The target is the heme-degrading monooxygenase HmoA from Streptomycetaceae: MVLEIAAMEIRAGAEDEFTAAYAEVRRSVLTHPGVHEIRLVRGVESTSRFMLLVEWEDVSTHEKFRQSEQFQTWRWTLAPYLAAPSQGEHYRDV

The starting binder is an antibody Fv: VH: DVQLQESGPSLVKPSQTLSLTCSVTGDSIDNDAWSWIRKFPGNRLEYMGYVNKRNAALYNPSLKSRISITRDTSKNQYYLDLNSVTTEDTATYYCANGELKYWGQGTLVTVSA VL: DIVLTQSPATLSVTPGNSVSLSCRASQSVYSDLHWYQQKSHESPRLLIKAASIRESGIPSRFSGSGSGTDFTLSINSVETEDFGMYFCQQFIDFPSTFGGGTKLEIK

The two are predicted to dock like this:
């Protein structure tokens, strides 16, 4: 089990549309083999900053997901709202 | 199954707006994202942008605010508008789906005085 | 933007021989690297998606390998219909970018 954490900076004024778009695509990601949980949280201090949290079986499962139609739909749906490229990293419990 | 066809002028004068239509058959444009790509003389390909199923578009920053990609579901068409063209915009223009699997045949647009 | 550098620019080959085409990314694209063929007066044709997945209808003599920054398209036993331009493309980051291409020509 690894946790992906990705910061997502959203264009000012696009936050509500982003949240609605995320809601449309999250279910298809959550049903992909080896995805255990997905959460999106919004900054309280920085209201255009979001953090995506995804629990993967392992890193190779995330890499396999990036070859799927679900990932293509995810990317094309959400990318128009981003103010900057999003990057994620994987973490383990200590 | 899915077929795309570009249409529009082959010659545009500098400072004018280049407007192209992509007609899609064999599927609804509501089922995918839709892209424009161009190929310059010398074989350089440039991804121009796309419009998605929610009518949200993302454009290559190299085109700044000159580009607009829109769609019309009732006609099953989507469109490219590129304003303030120069001779450097001379290229073959392609429409394609989001995965760049289905491509139109391309249309050469020449920008010349 | 992610720069994709293809080498060689031109590759001359006798039909029946095997070749490898290289694509190097300026930063990791993981496995999000796709290969296209474009013949004269035709639109690009998708050959390989996600570094190694052959598209339906693409002959088995085409294969892709690599991850991260270094990718290879291999053509075993080149046939005369294989001559033309080959491009790599990434869409891990926006804008999508293409390599400068490799021209495969008859020796």

The site is mostly helical, spanning target Glu17 to Glu24 and Arg66 to Tyr81. Heavy-chain loops meet Trp76, Pro80 and Glu24, while light-chain loops reach Arg66 and Arg75. Numbering runs sequentially along each chain, and binder residues carry their chain's name.

None of these binders has been made or tested; structures and outcomes alike are computed. Each trial mutates the baseline, the best design so far.

In the heavy-chain p.Ala33Leu variant, the bond with the target is predicted to be stronger than in the starting design. Both residues at this CDR-H1 position touch target Trp76, but leucine offers more nonpolar surface, which probably suits the indole ring. Heavy-chain Asn52 also trades a hydrogen bond to the Trp76 backbone for one to Tyr81, and light-chain Lys49 gains a salt bridge with Glu69. This becomes the baseline.

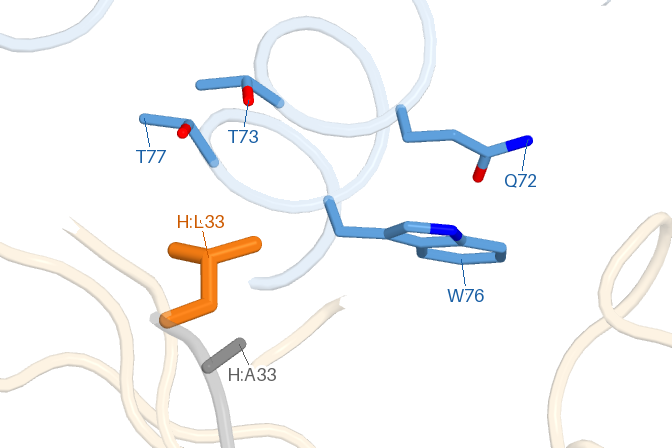
Heavy-chain p.Ala33Leu, old side chain gray and new orange, with target Gln72, Thr73, Trp76 and Thr77 in blue. Each close-up shows one of several predicted models, with close polar atoms joined by dashes; only those that persist from model to model count as bonds in the text.

The heavy-chain p.Leu33Ala/light-chain p.Phe91Ala variant is predicted to associate with the target less readily than the baseline. Heavy-chain Ala33 still touches Trp76. Light-chain Ala91, in CDR-L3, keeps its backbone hydrogen bond to Arg75 but loses the ring's contact with Trp76. Thinner cover around the tryptophan may be responsible, though the two effects cannot be separated.

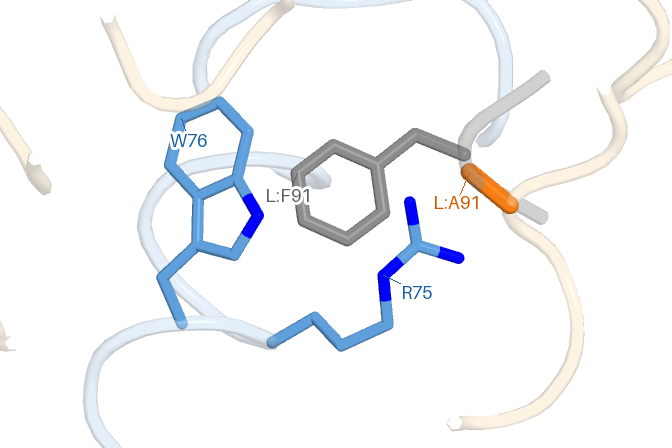
Light-chain p.Phe91Ala with target Arg75 and Trp76.

The modelled interface after heavy-chain p.Leu58Val is far less stable. Leucine in CDR-H2 rests against target Pro80, and valine touches both Ala79 and Pro80. The contacts do not explain so large a loss.

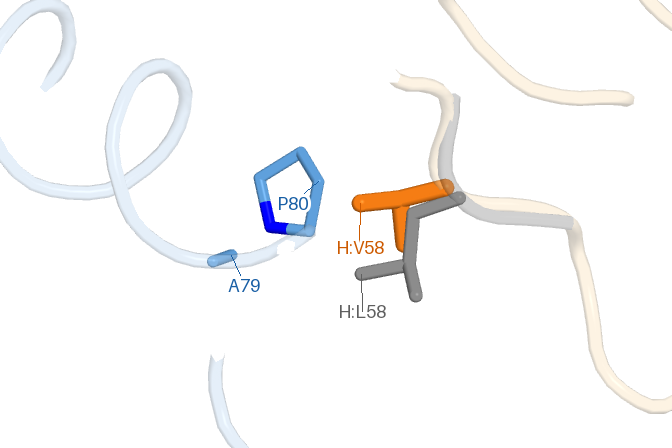
Heavy-chain p.Leu58Val with target Ala79 and Pro80.

Should heavy-chain p.Asn52Thr be made, recognition of the target is expected to improve. Asparagine in CDR-H2 hydrogen-bonds to Tyr81 and the Thr77 backbone, whereas threonine only grazes Trp76, Thr77 and Pro80. The gain is not evident from these contacts; perhaps burying the amide costs more than its bonds repay. The mutation is carried forward.

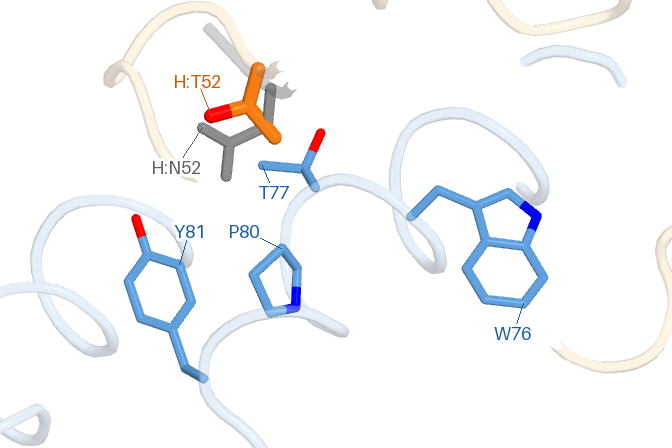
Heavy-chain p.Asn52Thr with target Trp76, Thr77, Pro80 and Tyr81.

Heavy-chain p.Arg54Val is predicted to hurt binding. This CDR-H2 arginine forms salt bridges with target Glu17 and Glu24 and lies along Ala20 and Ala21. Valine retains only a contact with Glu24, so it may be too short to cover this helix. Heavy-chain Tyr50 also loses touch with Pro80.

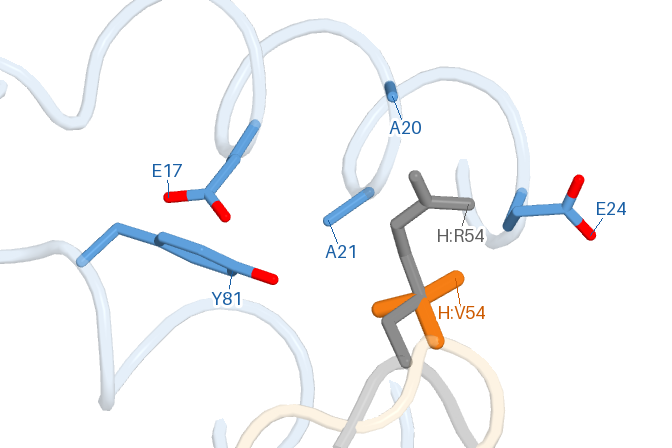
Heavy-chain p.Arg54Val with target Glu17, Ala20, Ala21, Glu24 and Tyr81.

In the light-chain p.Phe91Thr/p.Asp93Ser variant, the computed bond is about as strong as in the baseline. Threonine gives up the ring's contact with Trp76 and hydrogen-bonds to Arg75 through its backbone, while serine, like aspartate, hardly meets the target. A new salt bridge from light-chain Asp32 to Arg66 may compensate. The baseline stands, as it does after any tie.

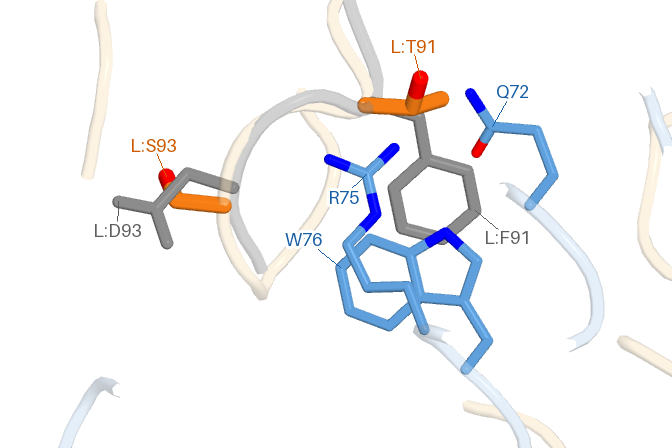
Light-chain p.Phe91Thr/p.Asp93Ser with target Gln72, Arg75 and Trp76.

The light-chain p.Ser52Asn variant is expected to associate about as readily as the baseline. Neither residue at this CDR-L2 position makes lasting contact with the target. Light-chain Lys49 loses its salt bridge to Glu69, apparently at little cost.

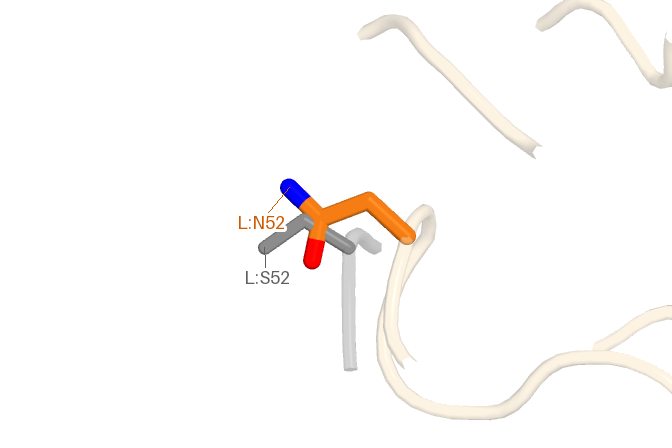
Light-chain p.Ser52Asn, with no target residue near enough to draw.

After light-chain p.Ile92His, the modelled interface is about as stable as before. Both residues hydrogen-bond to Arg75 through the backbone, which needs no particular side chain. Light-chain Phe91 and Phe94 release Trp76, but heavy-chain Tyr47 meets it, and new polar contacts reach Gln72 and Arg66.

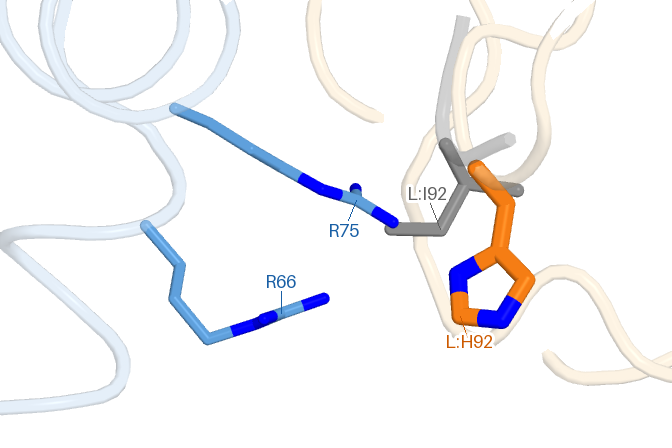
Light-chain p.Ile92His with target Arg66 and Arg75.

Should light-chain p.Asp93Trp be made, recognition is expected to deteriorate. Tryptophan only brushes Arg75 and Trp76, as aspartate does, although light-chain Asp32 gains a hydrogen bond to Gln72 and light-chain Ile92 reaches Phe71. The contacts leave the loss unexplained, but the bulky ring finds no snug fit.

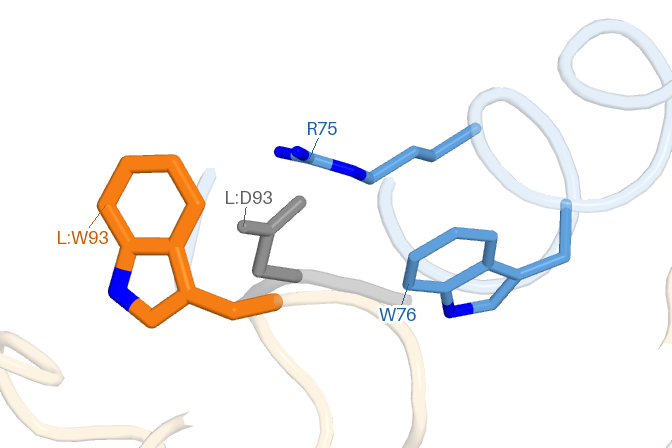
Light-chain p.Asp93Trp with target Arg75 and Trp76.

Light-chain p.Phe91Tyr is predicted neither to help nor to hurt appreciably. The ring exchanges its contact with Trp76 for one with Gln72, and neighbouring loops gain contacts with Arg66, Gln67 and Gln72. These changes seem to balance.

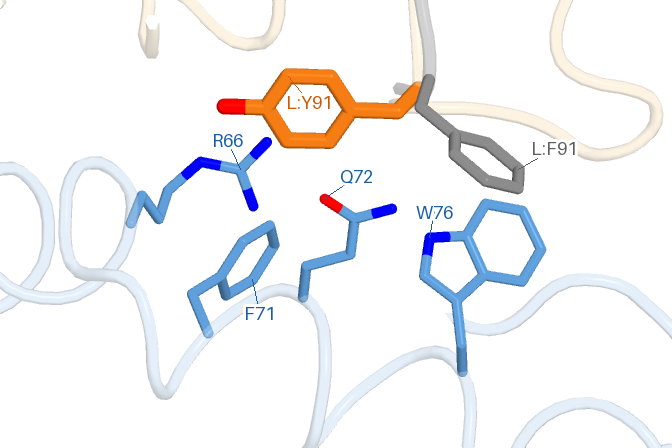
Light-chain p.Phe91Tyr with target Arg66, Phe71, Gln72 and Trp76.

In the heavy-chain p.Tyr50Arg/light-chain p.Asp93Gly variant, the predicted bond is far weaker than in the baseline. Heavy-chain Tyr50, in CDR-H2, lies against Trp76 and Pro80 and hydrogen-bonds to the Trp76 backbone; light-chain Asp93 is peripheral. The variant cannot be placed reliably on the target, so its contacts are unknown. A charge may suit this nonpolar patch poorly, and glycine may loosen CDR-L3, but neither effect is isolated.

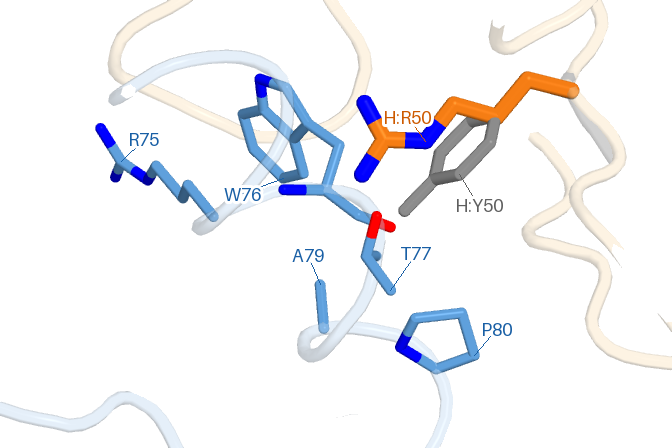
Heavy-chain p.Tyr50Arg, laid onto the baseline's pose, with target Arg75, Trp76, Thr77, Ala79 and Pro80.

The heavy-chain p.Leu33Met variant is predicted to associate about as readily as the baseline. Methionine keeps leucine's contact with Trp76 and extends to Thr73 and Thr77. Either sizeable nonpolar side chain appears sufficient.

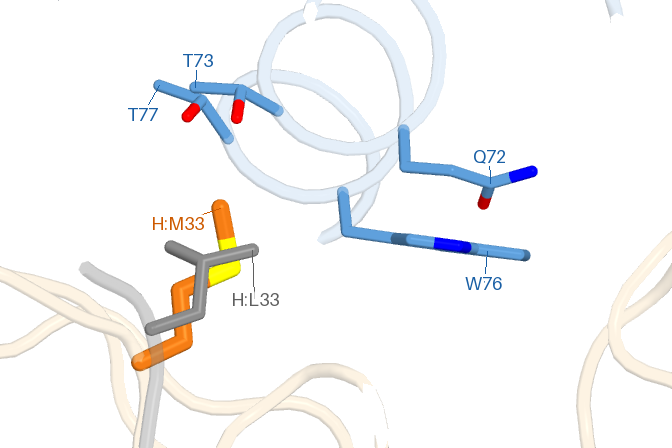
Heavy-chain p.Leu33Met with target Gln72, Thr73, Trp76 and Thr77.

The computed stability of the interface after light-chain p.Ser31Tyr is essentially unchanged. Serine in CDR-L1 skims target Gln67, and tyrosine settles against it. Covering this polar residue at the rim seems to earn little.

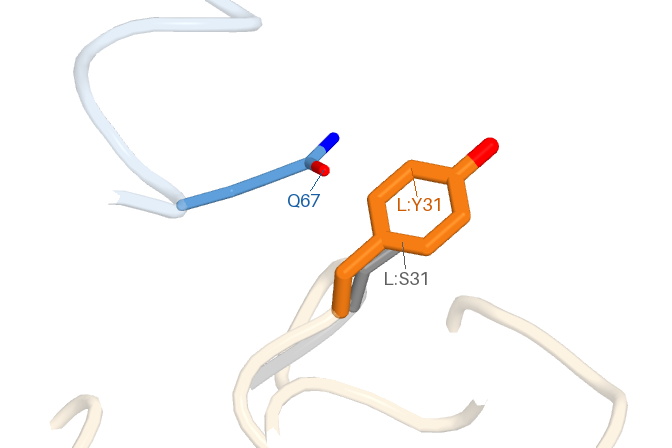
Light-chain p.Ser31Tyr with target Gln67.

Should heavy-chain p.Glu99Ser/light-chain p.Phe91Thr be made, recognition is expected to continue much as before. Serine in CDR-H3 removes a negative charge beside target Glu69, along with most of that contact, and threonine loosens the hold on Trp76. The light chain gains contacts with Arg66 and Gln67. Relieved repulsion could offset lost packing, but the pair cannot establish that.

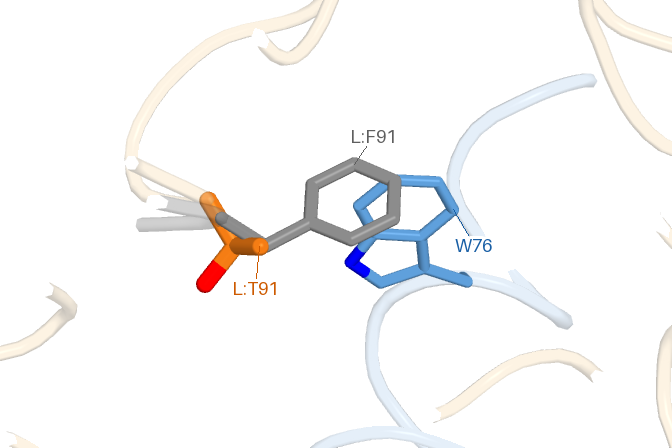
Light-chain p.Phe91Thr with target Trp76.

Heavy-chain p.Arg54Leu is predicted to leave binding about the same. Arginine's salt bridges disappear, but leucine reaches Ala21 as well as Glu24, and heavy-chain Lys53 takes over the bridge to Glu24. Set beside valine, this suggests that charge at heavy-chain position 54 is dispensable when the helix stays covered and a neighbour pairs with the acid.

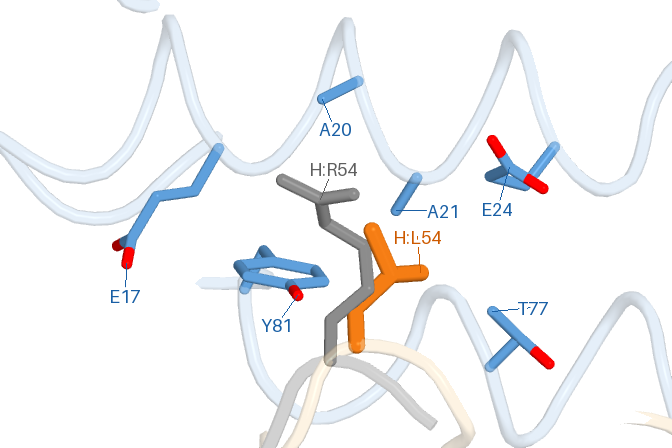
Heavy-chain p.Arg54Leu with target Glu17, Ala20, Ala21, Glu24, Thr77 and Tyr81.

In the light-chain p.Ser31Thr/p.Ile92Tyr variant, the modelled bond is about as strong as in the baseline. Threonine skims Gln67 as serine does, and tyrosine preserves the backbone hydrogen bond to Arg75. The bridge from light-chain Lys49 to Glu69 again lapses without evident penalty.

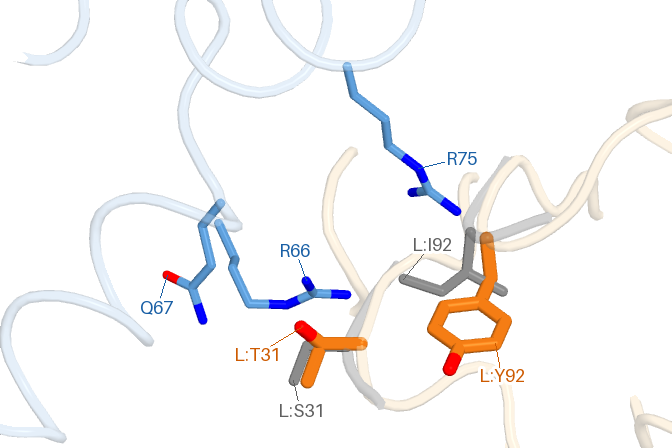
Light-chain p.Ser31Thr/p.Ile92Tyr with target Arg66, Gln67 and Arg75.

The heavy-chain p.Gly98Ile/light-chain p.Tyr30Glu variant is predicted to associate more readily than the baseline. Neither original residue holds a steady contact. Now isoleucine in CDR-H3 presses against Trp76, and glutamate in CDR-L1 forms a salt bridge with Arg66. Heavy-chain Glu99 gains Gln72, while heavy-chain Tyr50 loses Pro80. Both new side chains complement their partners, so neither can take sole credit, and both are kept.

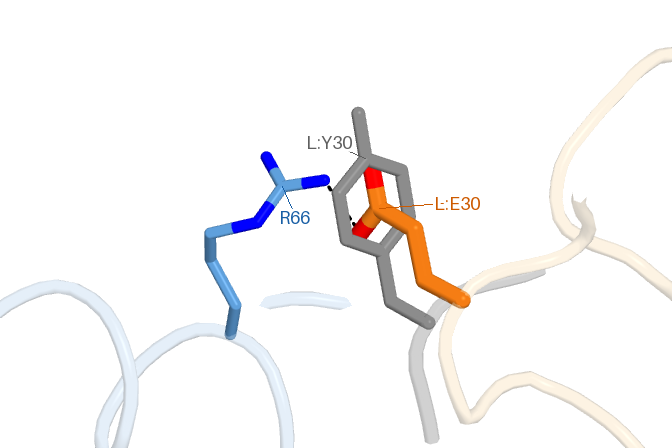
Light-chain p.Tyr30Glu with target Arg66.

The best design overall carries heavy-chain p.Ala33Leu/p.Asn52Thr/p.Gly98Ile and light-chain p.Tyr30Glu. It is predicted to bind far better than the starting Fv, with a confidently modelled interface.

Its sequence is: VH: DVQLQESGPSLVKPSQTLSLTCSVTGDSIDNDLWSWIRKFPGNRLEYMGYVTKRNAALYNPSLKSRISITRDTSKNQYYLDLNSVTTEDTATYYCANIELKYWGQGTLVTVSA VL: DIVLTQSPATLSVTPGNSVSLSCRASQSVESDLHWYQQKSHESPRLLIKAASIRESGIPSRFSGSGSGTDFTLSINSVETEDFGMYFCQQFIDFPSTFGGGTKLEIK

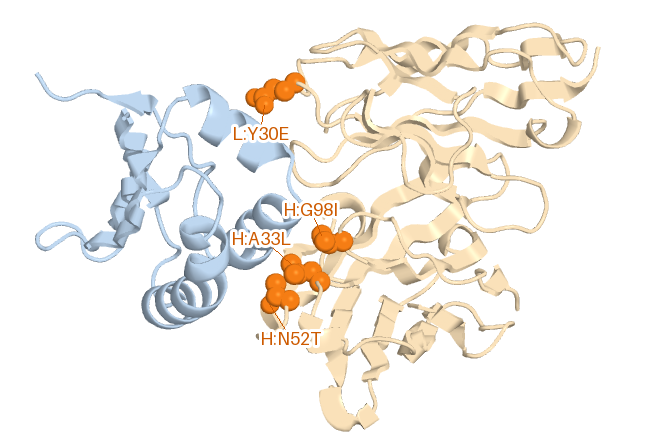
The whole final complex, target pale blue and binder pale orange, with side chains that differ from the start as orange spheres.

The predictions favor, above all, a nonpolar enclosure for target Trp76: leucine or methionine at heavy-chain 33, with heavy-chain Tyr50 and Ile98 and light-chain Phe91 and Phe94 around it. Heavy-chain Ala56 and Leu58 cover the patch from Ala79 to Tyr81, and threonine is preferred to asparagine at heavy-chain 52. The helix bearing Glu24 suits a longer side chain at heavy-chain 54, either arginine or leucine. Light-chain Glu30 and Asp32 supply acids for Arg66 and Arg75, while light-chain 91 and 92 hold Arg75 through their backbones and tolerate several side chains.

The predictions disfavor valine at heavy-chain 54 and especially 58, tryptophan at light-chain 93, alanines together at heavy-chain 33 and light-chain 91, and heavy-chain Arg50 combined with light-chain Gly93. Extra contact at the rim, as with target Gln67, brings no clear predicted gain.